# Recognition of a Cyanovirin-N Domain Protein by a Minibinder

The target was a cyanovirin-N domain-containing protein from Piloderma croceum.

Target sequence: MKSTSIFVAVGLAFCQLAAAAPKASSANSIDIQWWTQTNFTGSTDSGDAMPGKCYSLRNPFRDTVQSLQVDSESTCLFFILDACVGQSLFLNGSMEVLPSPFPNNTLSYMCADDTSD

Starting binder: SSFFYIMSDSFPKRFKEFKKKYLKKAGIDEIDDPEEEDELMREFMRELIKEIKKKIKEEEEKEKLLQ

Structure prediction before any mutation:
Amino acid sequence: MKSTSIFVAVGLAFCQLAAAAPKASSANSIDIQWWTQTNFTGSTDSGDAMPGKCYSLRNPFRDTVQSLQVDSESTCLFFILDACVGQSLFLNGSMEVLPSPFPNNTLSYMCADDTSD
Amino acid sequence: SSFFYIMSDSFPKRFKEFKKKYLKKAGIDEIDDPEEEDELMREFMRELIKEIKKKIKEEEEKEKLLQ
């Protein structure tokens, strides 16, 4: 009785620690989230970007993004053309309203960790 | 807490120039190893971020002088 209760509680805590690999230790990717309306509203999705890799937005988010959030310890470039070409928005942090020409005009992105000065 | 900058320059052209300098410095004609190319892109991104942050700081300092 006592062993079973302690074992369950310890098992749950241990499983949570073991099952929840620390993001900082196992993930080399950068978290991004985007929205189809301003101020982080409307439809949304997120991505995990490996540093230095070009990613395309998937439908229905191609040419529909109006607000963005990039992990505060990272910087991303958001491009008006696919394959990381064309004008780009260099962003660290969040942006409630994208500047021209990026609203509804963003197709790809590439990110890097901010190892700031 | 956030910052942004808009780049008009072609990103692929900037990387191509960066890679050209790397190849010349290393004394090689091409990169055969895909991982070496990936590492070069990561280094390029780090340098680009430094450059852009420097430009942002310079613009902020100019605005302070106008106050």

All structures and binding effects described here were predicted by computation, not measured in a laboratory.

## The strand and the second helix

The first mutant changed binder isoleucine 6 to tyrosine and methionine 7 to aspartate. In the binder's strand, Ile6 had rested against target Pro99 and Phe102, while Met7 paired its backbone with target Ser88. With these edits, the binder's predicted hold loosened. Tyr6 reached Gln87 and Pro101 but left Pro99, and Asp7 kept the pairing. Either the bulk or the charge may have fitted poorly. The starting binder remained the template, the best design so far and the basis for each new mutant.

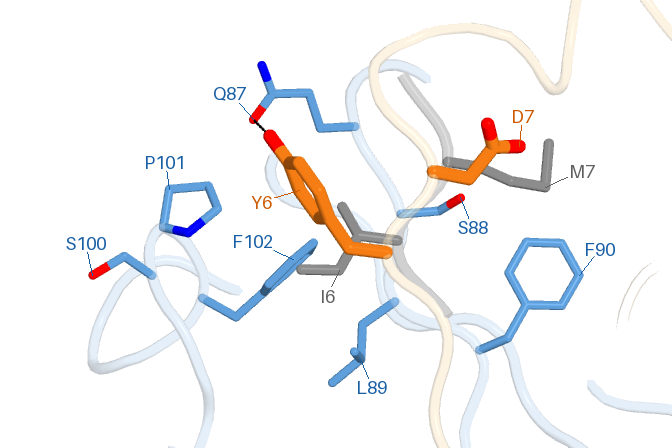
Isoleucine 6 to tyrosine and methionine 7 to aspartate near target Gln87, Ser88 and Phe102, with old side chains gray, new ones orange and target residues blue. Here and below, any dashes link polar atoms that lie close in one sampled model; some don't hold up in repeat predictions, and the text doesn't count them.

The next mutant changed isoleucine 6 to valine and, in the second helix, arginine 42 to serine, where the arginine had touched target Pro51. The binder was predicted to be about as able to bind, and the template stayed. Val6 kept target Phe102, Ser42 kept Pro51, and binder Asp9 gained a hydrogen bond to target Gly86. Smaller residues seemed tolerable at both positions.

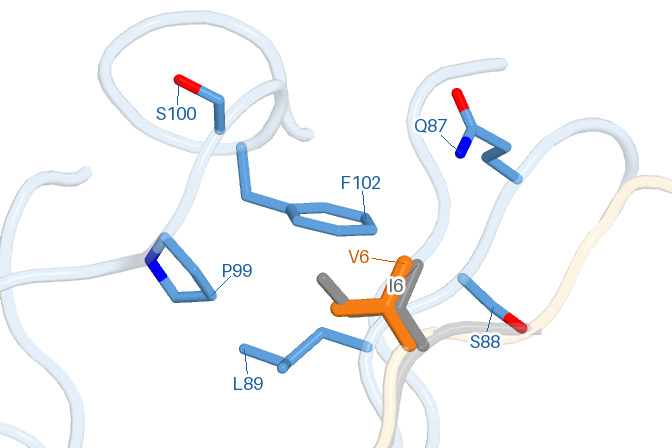
Isoleucine 6 to valine beside target Pro99 and Phe102.

Serine 2 to glycine was paired with methionine 45 to glycine. Ser2 had met target Gly93 and Ser94, while Met45, in the second helix, lay across target Leu77, Met110, Cys111 and Ala112. Introducing both lowered predicted binding sharply, and no reliable arrangement of the complex emerged. Glycine probably left that largely nonpolar patch uncovered and may have weakened the helix.

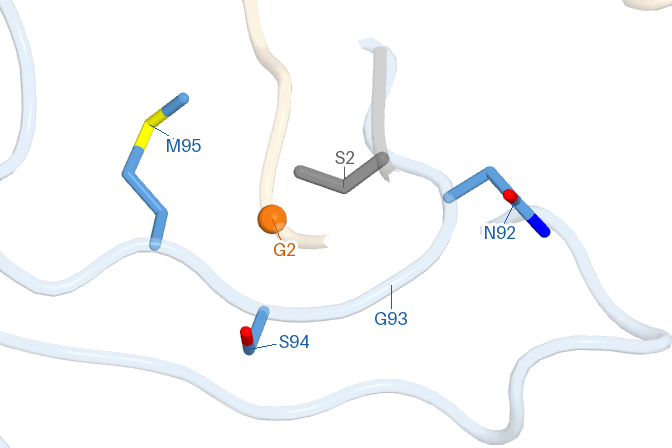
Serine 2 to glycine near target Gly93 and Ser94, overlaid on the template's pose.

Another mutant combined phenylalanine 4 to isoleucine, isoleucine 6 to glutamine and methionine 45 to isoleucine. Phe4 had nestled against target Leu89, Met95 and Pro99, so all three edits fell at nonpolar contacts. The predicted hold became much looser, and the binder's placement was uncertain. Altered shape at 4 and 45 or polarity at 6 could have been responsible.

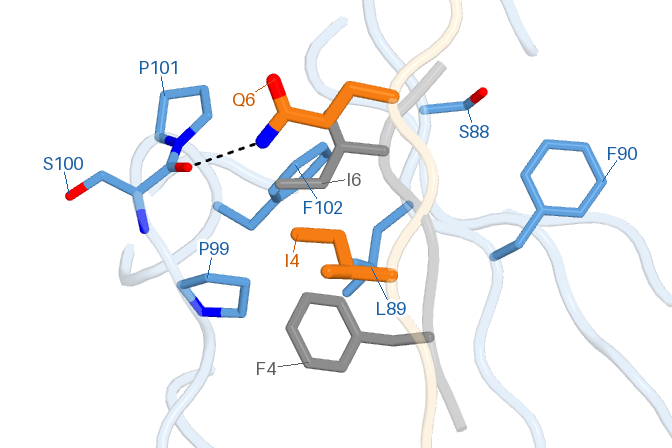
Phenylalanine 4 to isoleucine and isoleucine 6 to glutamine near target Leu89, Pro99 and Phe102.

Methionine 41 to tryptophan came with methionine 45 to tryptophan. Met41, a helical turn from Met45, had touched target Gly52 and Met110. This mutant was expected to be far less able to bind and had no dependable bound position. The rigid rings probably could not fit where flexible methionines had.

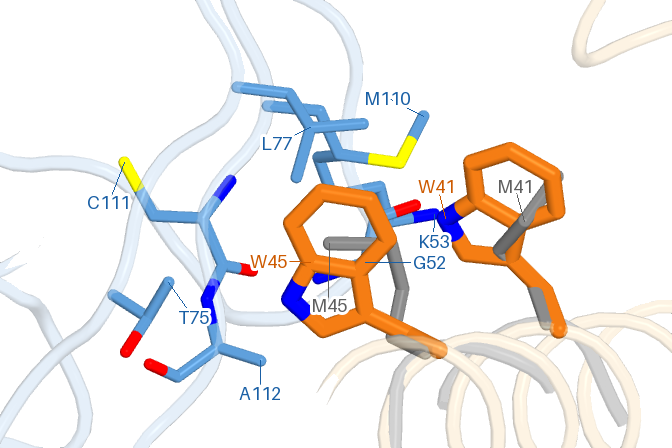
Methionines 41 and 45 to tryptophan near target Gly52, Leu77 and Met110, overlaid on the template's pose.

## The helices and the surface around target Phe90

Phenylalanine 11 to tyrosine was combined with isoleucine 49 to aspartate. Phe11, in the first helix, had contacted target Leu77, Phe79 and Met110; Ile49, in the second, had contacted target Thr75 and Phe90. These edits greatly lowered predicted binding and left the docking unresolved. Burying a hydroxyl or a charge without a partner is costly, which may explain the loss.

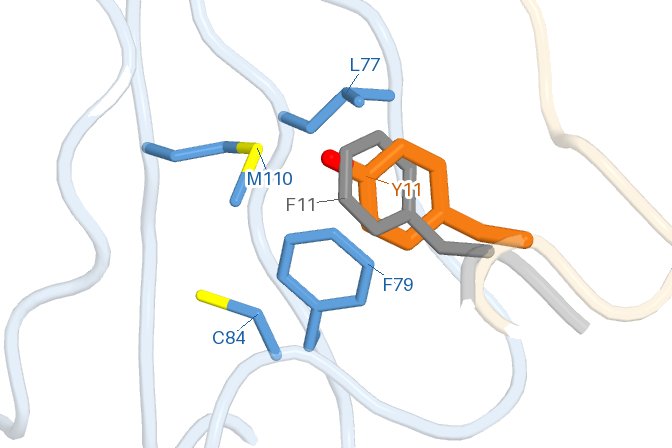
Phenylalanine 11 to tyrosine among target Leu77, Phe79 and Met110.

Phenylalanine 3 to threonine accompanied leucine 48 to glutamine. Phe3 had leaned on target Phe90 and Asn92, whereas Leu48 only grazed target Leu77 and Phe90. With both present, the modelled hold loosened. The binder shifted, Thr3 kept only its backbone bond to Asn92, and Gln48 found no lasting partner. Reduced cover over Phe90 was a plausible cause.

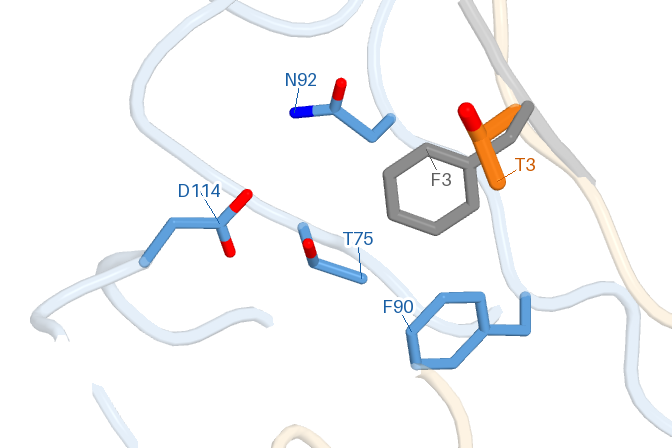
Phenylalanine 3 to threonine near target Phe90 and Asn92.

The next edits were isoleucine 6 to glutamate, proline 12 to tyrosine and aspartate 38 to glutamate. Besides Ile6's nonpolar contacts, Pro12 had touched target Val85, and Asp38 had formed a salt bridge with target Lys53. The binder was predicted to be less able to bind. Glu38 kept the bridge, Tyr12 touched target Cys84 instead, and Glu6 retained only Phe102. A charge beside that ring may have been unfavorable.

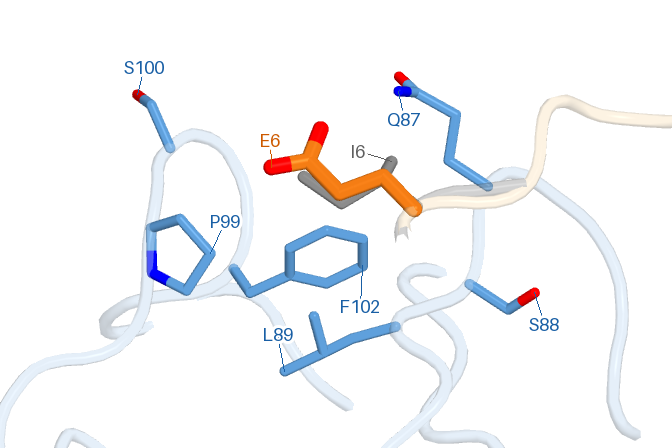
Isoleucine 6 to glutamate near target Pro99 and Phe102.

Isoleucine 49 to asparagine, at the contact with target Thr75 and Phe90, was joined by lysine 50 to asparagine, where the lysine had brushed target Asp117. Introducing them lowered predicted binding steeply. Asn49 hydrogen-bonded to target Asp114 but left Thr75, and Asn50 made no persistent contact. The binder moved, parting its Met45 from target Met110. The new bond apparently did not repay the lost packing.

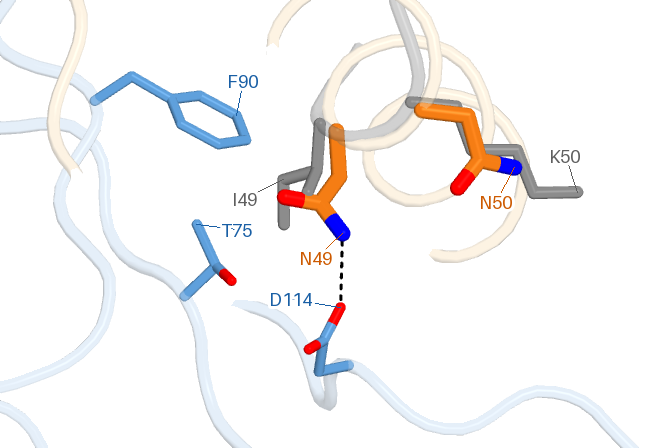
Isoleucine 49 and lysine 50 to asparagine near target Thr75, Phe90 and Asp114, with the old binder overlaid on the new pose.

Methionine 7 to leucine, at the pairing with target Ser88, came with isoleucine 49 to glutamate, beside target Thr75 and Phe90. The predicted hold loosened. Leu7 preserved the pairing, but Glu49 sat near target Asp114, the binder shifted, and binder Lys53 lost its salt bridge to that aspartate. Repulsion between the acids probably contributed.

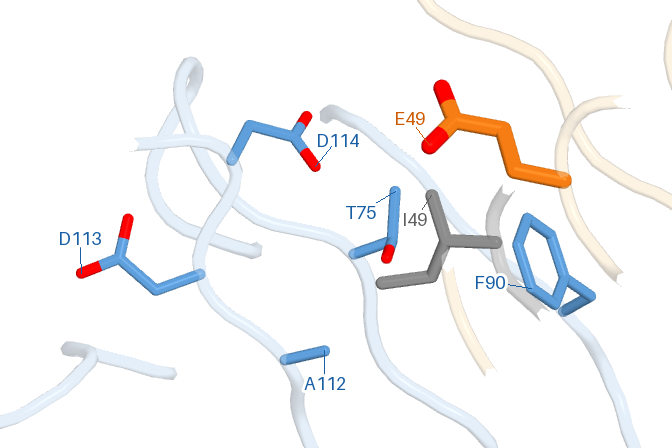
Isoleucine 49 to glutamate near target Phe90 and Asp114.

Methionine 45 to glycine, over the target's Met110 patch, returned with lysine 50 to glutamate, near target Asp117. This mutant was computed to be much less able to bind, with no trustworthy placement. The missing methionine was again a likely cause, although the added acid may also have mattered.

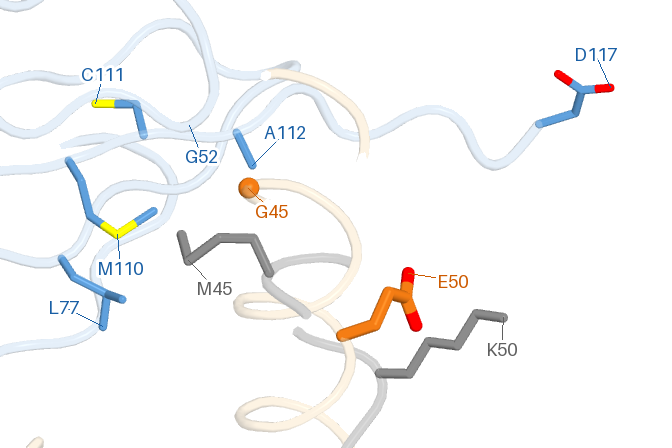
Methionine 45 to glycine and lysine 50 to glutamate near target Leu77, Met110 and Asp117.

## Strand side chains and the target's Pro51 loop

Phenylalanine 4 to tyrosine was paired with aspartate 38 to asparagine. Phe4 had met target Leu89, Met95 and Pro99, and Asp38 had bridged to target Lys53. Introducing these edits raised predicted binding, and the mutant became the template. Tyr4 kept the ring's contacts, while Asn38 lay against Lys53 and hydrogen-bonded to the backbone of target Pro51. Binder Asp9 also engaged target Gly86. An amide, unlike a carboxylate, can donate a hydrogen bond, which may have helped, though neither edit was tested alone.

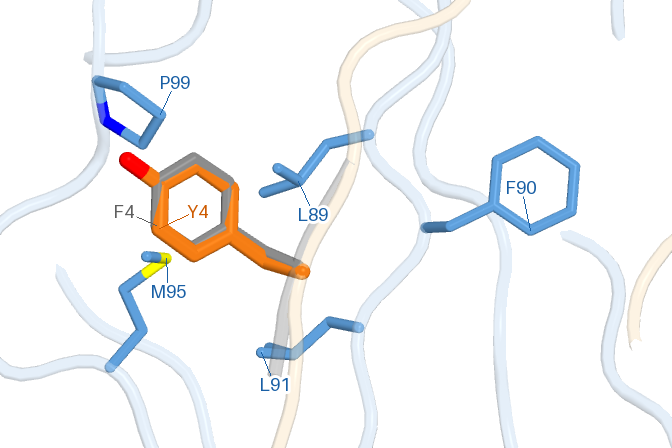
Phenylalanine 4 to tyrosine against target Leu89, Met95 and Pro99.

On this template, methionine 7 to histidine accompanied isoleucine 52 to valine. Met7 had paired with target Ser88, and Ile52, in the second helix, had touched target Phe90. The predicted hold loosened greatly. His7 kept the pairing and both new residues touched Phe90, while binder Asp9 lost target Gly86. These modest changes did not explain so large a drop.

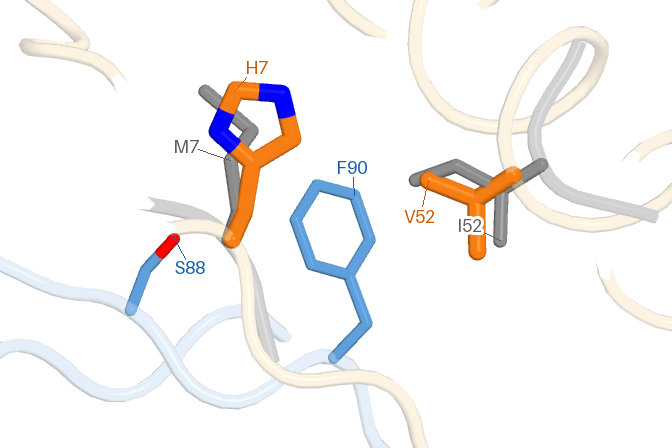
Methionine 7 to histidine and isoleucine 52 to valine near target Ser88 and Phe90.

Tyrosine 4 to lysine and isoleucine 49 to glutamine altered the contacts around target Met95 and Phe90, respectively. The binder was expected to be far less able to bind, and no convincing complex formed in the prediction. Both edits put strongly polar groups against largely nonpolar surfaces, a likely mismatch.

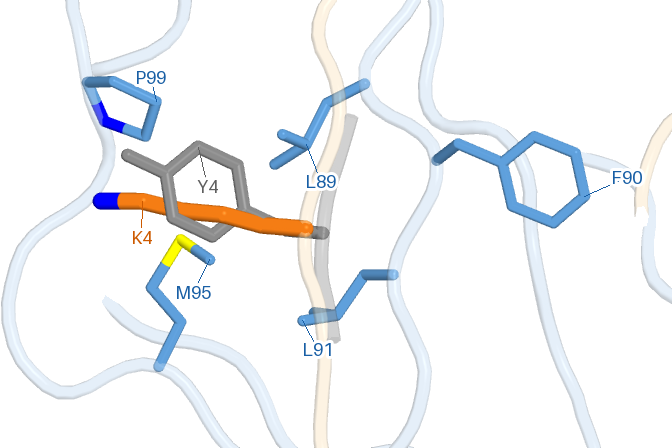
Tyrosine 4 to lysine near target Leu89, Met95 and Pro99.

Tyrosine 5 to isoleucine came with methionine 7 to leucine. Tyr5 had met target Phe90 through both backbone and side chain, and Met7 had paired with target Ser88. Introducing the pair lowered predicted binding. The backbone bonds survived and Leu7 reached Phe90, but Ile5 no longer lay against it and the binder shifted. Losing the contact between aromatic rings may have outweighed a new salt bridge from binder Arg46 to target Asp113.

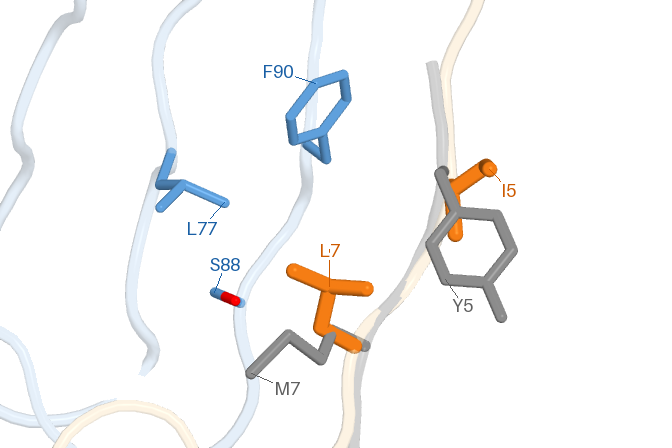
Tyrosine 5 to isoleucine and methionine 7 to leucine near target Ser88 and Phe90.

Phenylalanine 11 to valine, facing target Leu77, Phe79 and Met110, was combined with arginine 42 to tyrosine, beside target Pro51. The modelled hold became much looser. Tyr42 kept Pro51 and hydrogen-bonded to target Asp113, but Val11 no longer reached Met110. Valine probably underfilled the site, although the tyrosine could have shared the blame.

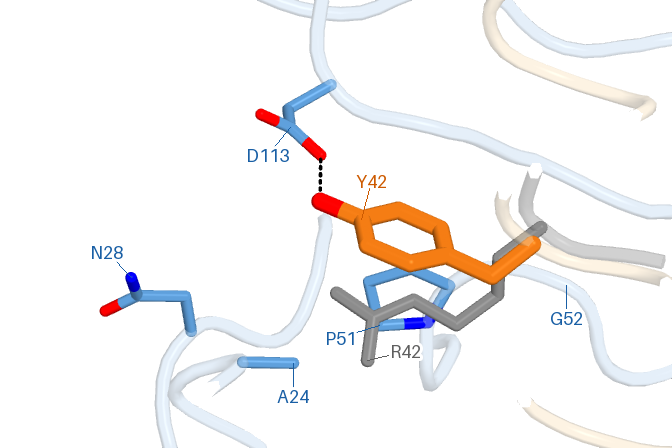
Arginine 42 to tyrosine near target Pro51 and Asp113.

Arginine 42 to methionine and isoleucine 52 to leucine changed the residues touching target Pro51 and Phe90, respectively. This mutant was predicted to be far less able to bind. Both contacts persisted, leaving the loss unexplained. Since serine had been tolerated at 42, the missing charge alone seemed an unlikely cause.

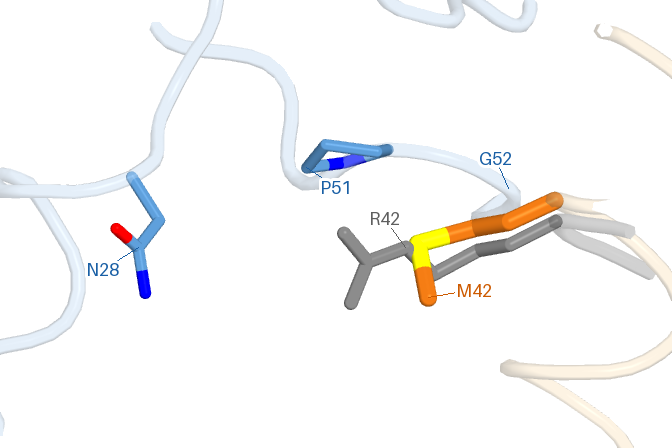
Arginine 42 to methionine beside target Pro51 and Gly52.

## The target's Met110 and Asn92 strands

Methionine 45 to alanine, over the target's Met110 patch, accompanied arginine 46 to tyrosine, where the arginine had touched target Thr115. Introducing them sharply lowered predicted binding and left the binder's position in doubt. Alanine suits a helix, so this result suggested that position 45 also needed methionine's reach, though Tyr46 may have contributed.

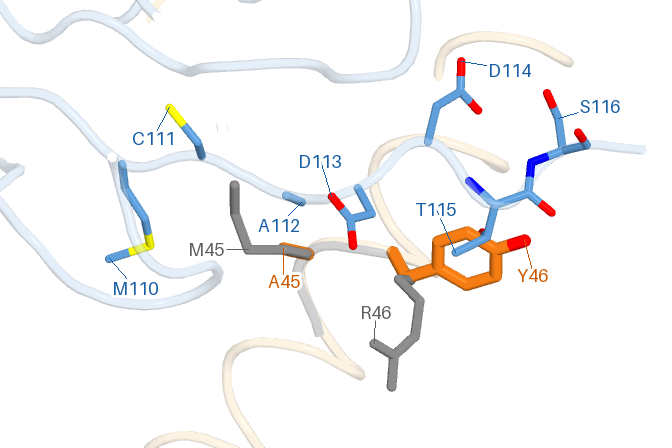
Methionine 45 to alanine and arginine 46 to tyrosine near target Met110, Ala112 and Thr115, overlaid on the template's pose.

Serine 2 to asparagine, phenylalanine 3 to tyrosine and isoleucine 52 to valine were made together. The old residues had touched target Gly93, Asn92 and Phe90, respectively. With these edits, the predicted hold tightened, and the mutant became the template. Tyr3 kept Asn92 and both touched and hydrogen-bonded to target Thr75, Asn2 made a backbone hydrogen bond with Asn92, and Val52 kept Phe90. Binder Ser8 bonded to target Gln87, while Asp9 released target Gly86. The added bonds plausibly secured the strand, but no edit could be credited alone. Val52's presence here suggested that His7 had been the greater liability in their earlier pairing.

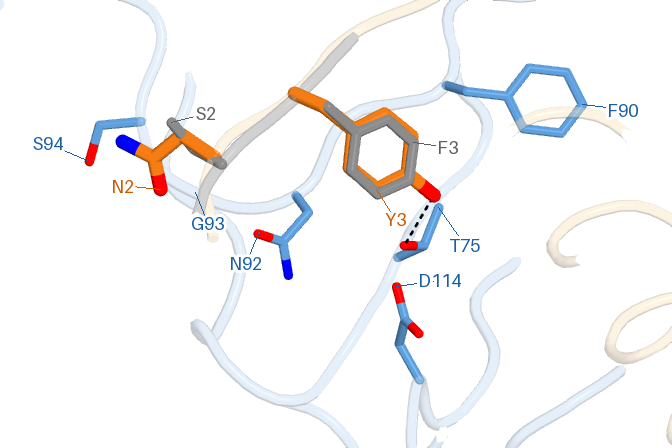
Phenylalanine 3 to tyrosine and serine 2 to asparagine near target Thr75, Asn92 and Gly93.

## What the target favored

That mutant was the best design overall, carrying Asn2, Tyr3, Tyr4, Asn38 and Val52. It was predicted to bind far better than the starting binder, with a confidently modelled interface.

Final binder: SNYYYIMSDSFPKRFKEFKKKYLKKAGIDEIDDPEEENELMREFMRELIKEVKKKIKEEEEKEKLLQ

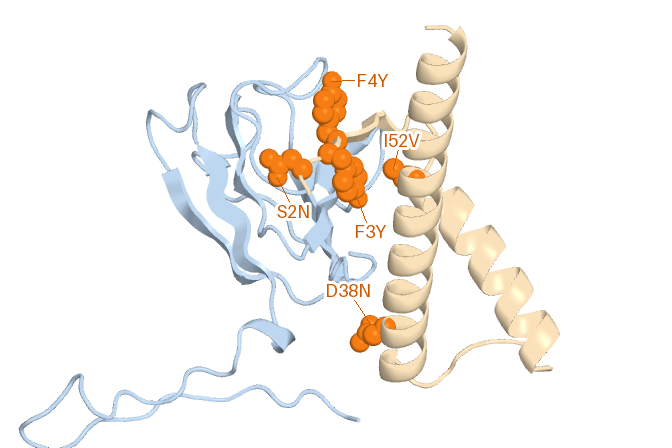
The final complex, with the target pale blue, the binder pale orange and the side chains that differ from the start as orange spheres.

The predictions favored a binder strand whose backbone at positions 3, 5 and 7 paired with target Asn92, Phe90 and Ser88. Its preferred side chains were aromatic at 3, 4 and 5, with the Tyr3 hydroxyl available to target Thr75, compact and nonpolar at 6, and methionine at 7.

From the helices, they favored Phe11, Met41 and Met45 over the target's Leu77 and Met110 surface, and aliphatic residues at 48, 49 and 52 around target Phe90. At the edges, binder Lys53 complemented target Asp114 and Asp117, while position 38 did not appear to need a charge.

Because edits always came in groups, the warnings remained inferences. The predictions disfavored shrinking, branching or enlarging Met45, replacing Phe11, removing the strand's aromatic rings, and placing polar or charged residues at 6 or 49, where an acid also risked repelling target Asp114. New hydrogen bonds accompanied better predicted binding only when the main nonpolar contacts were preserved.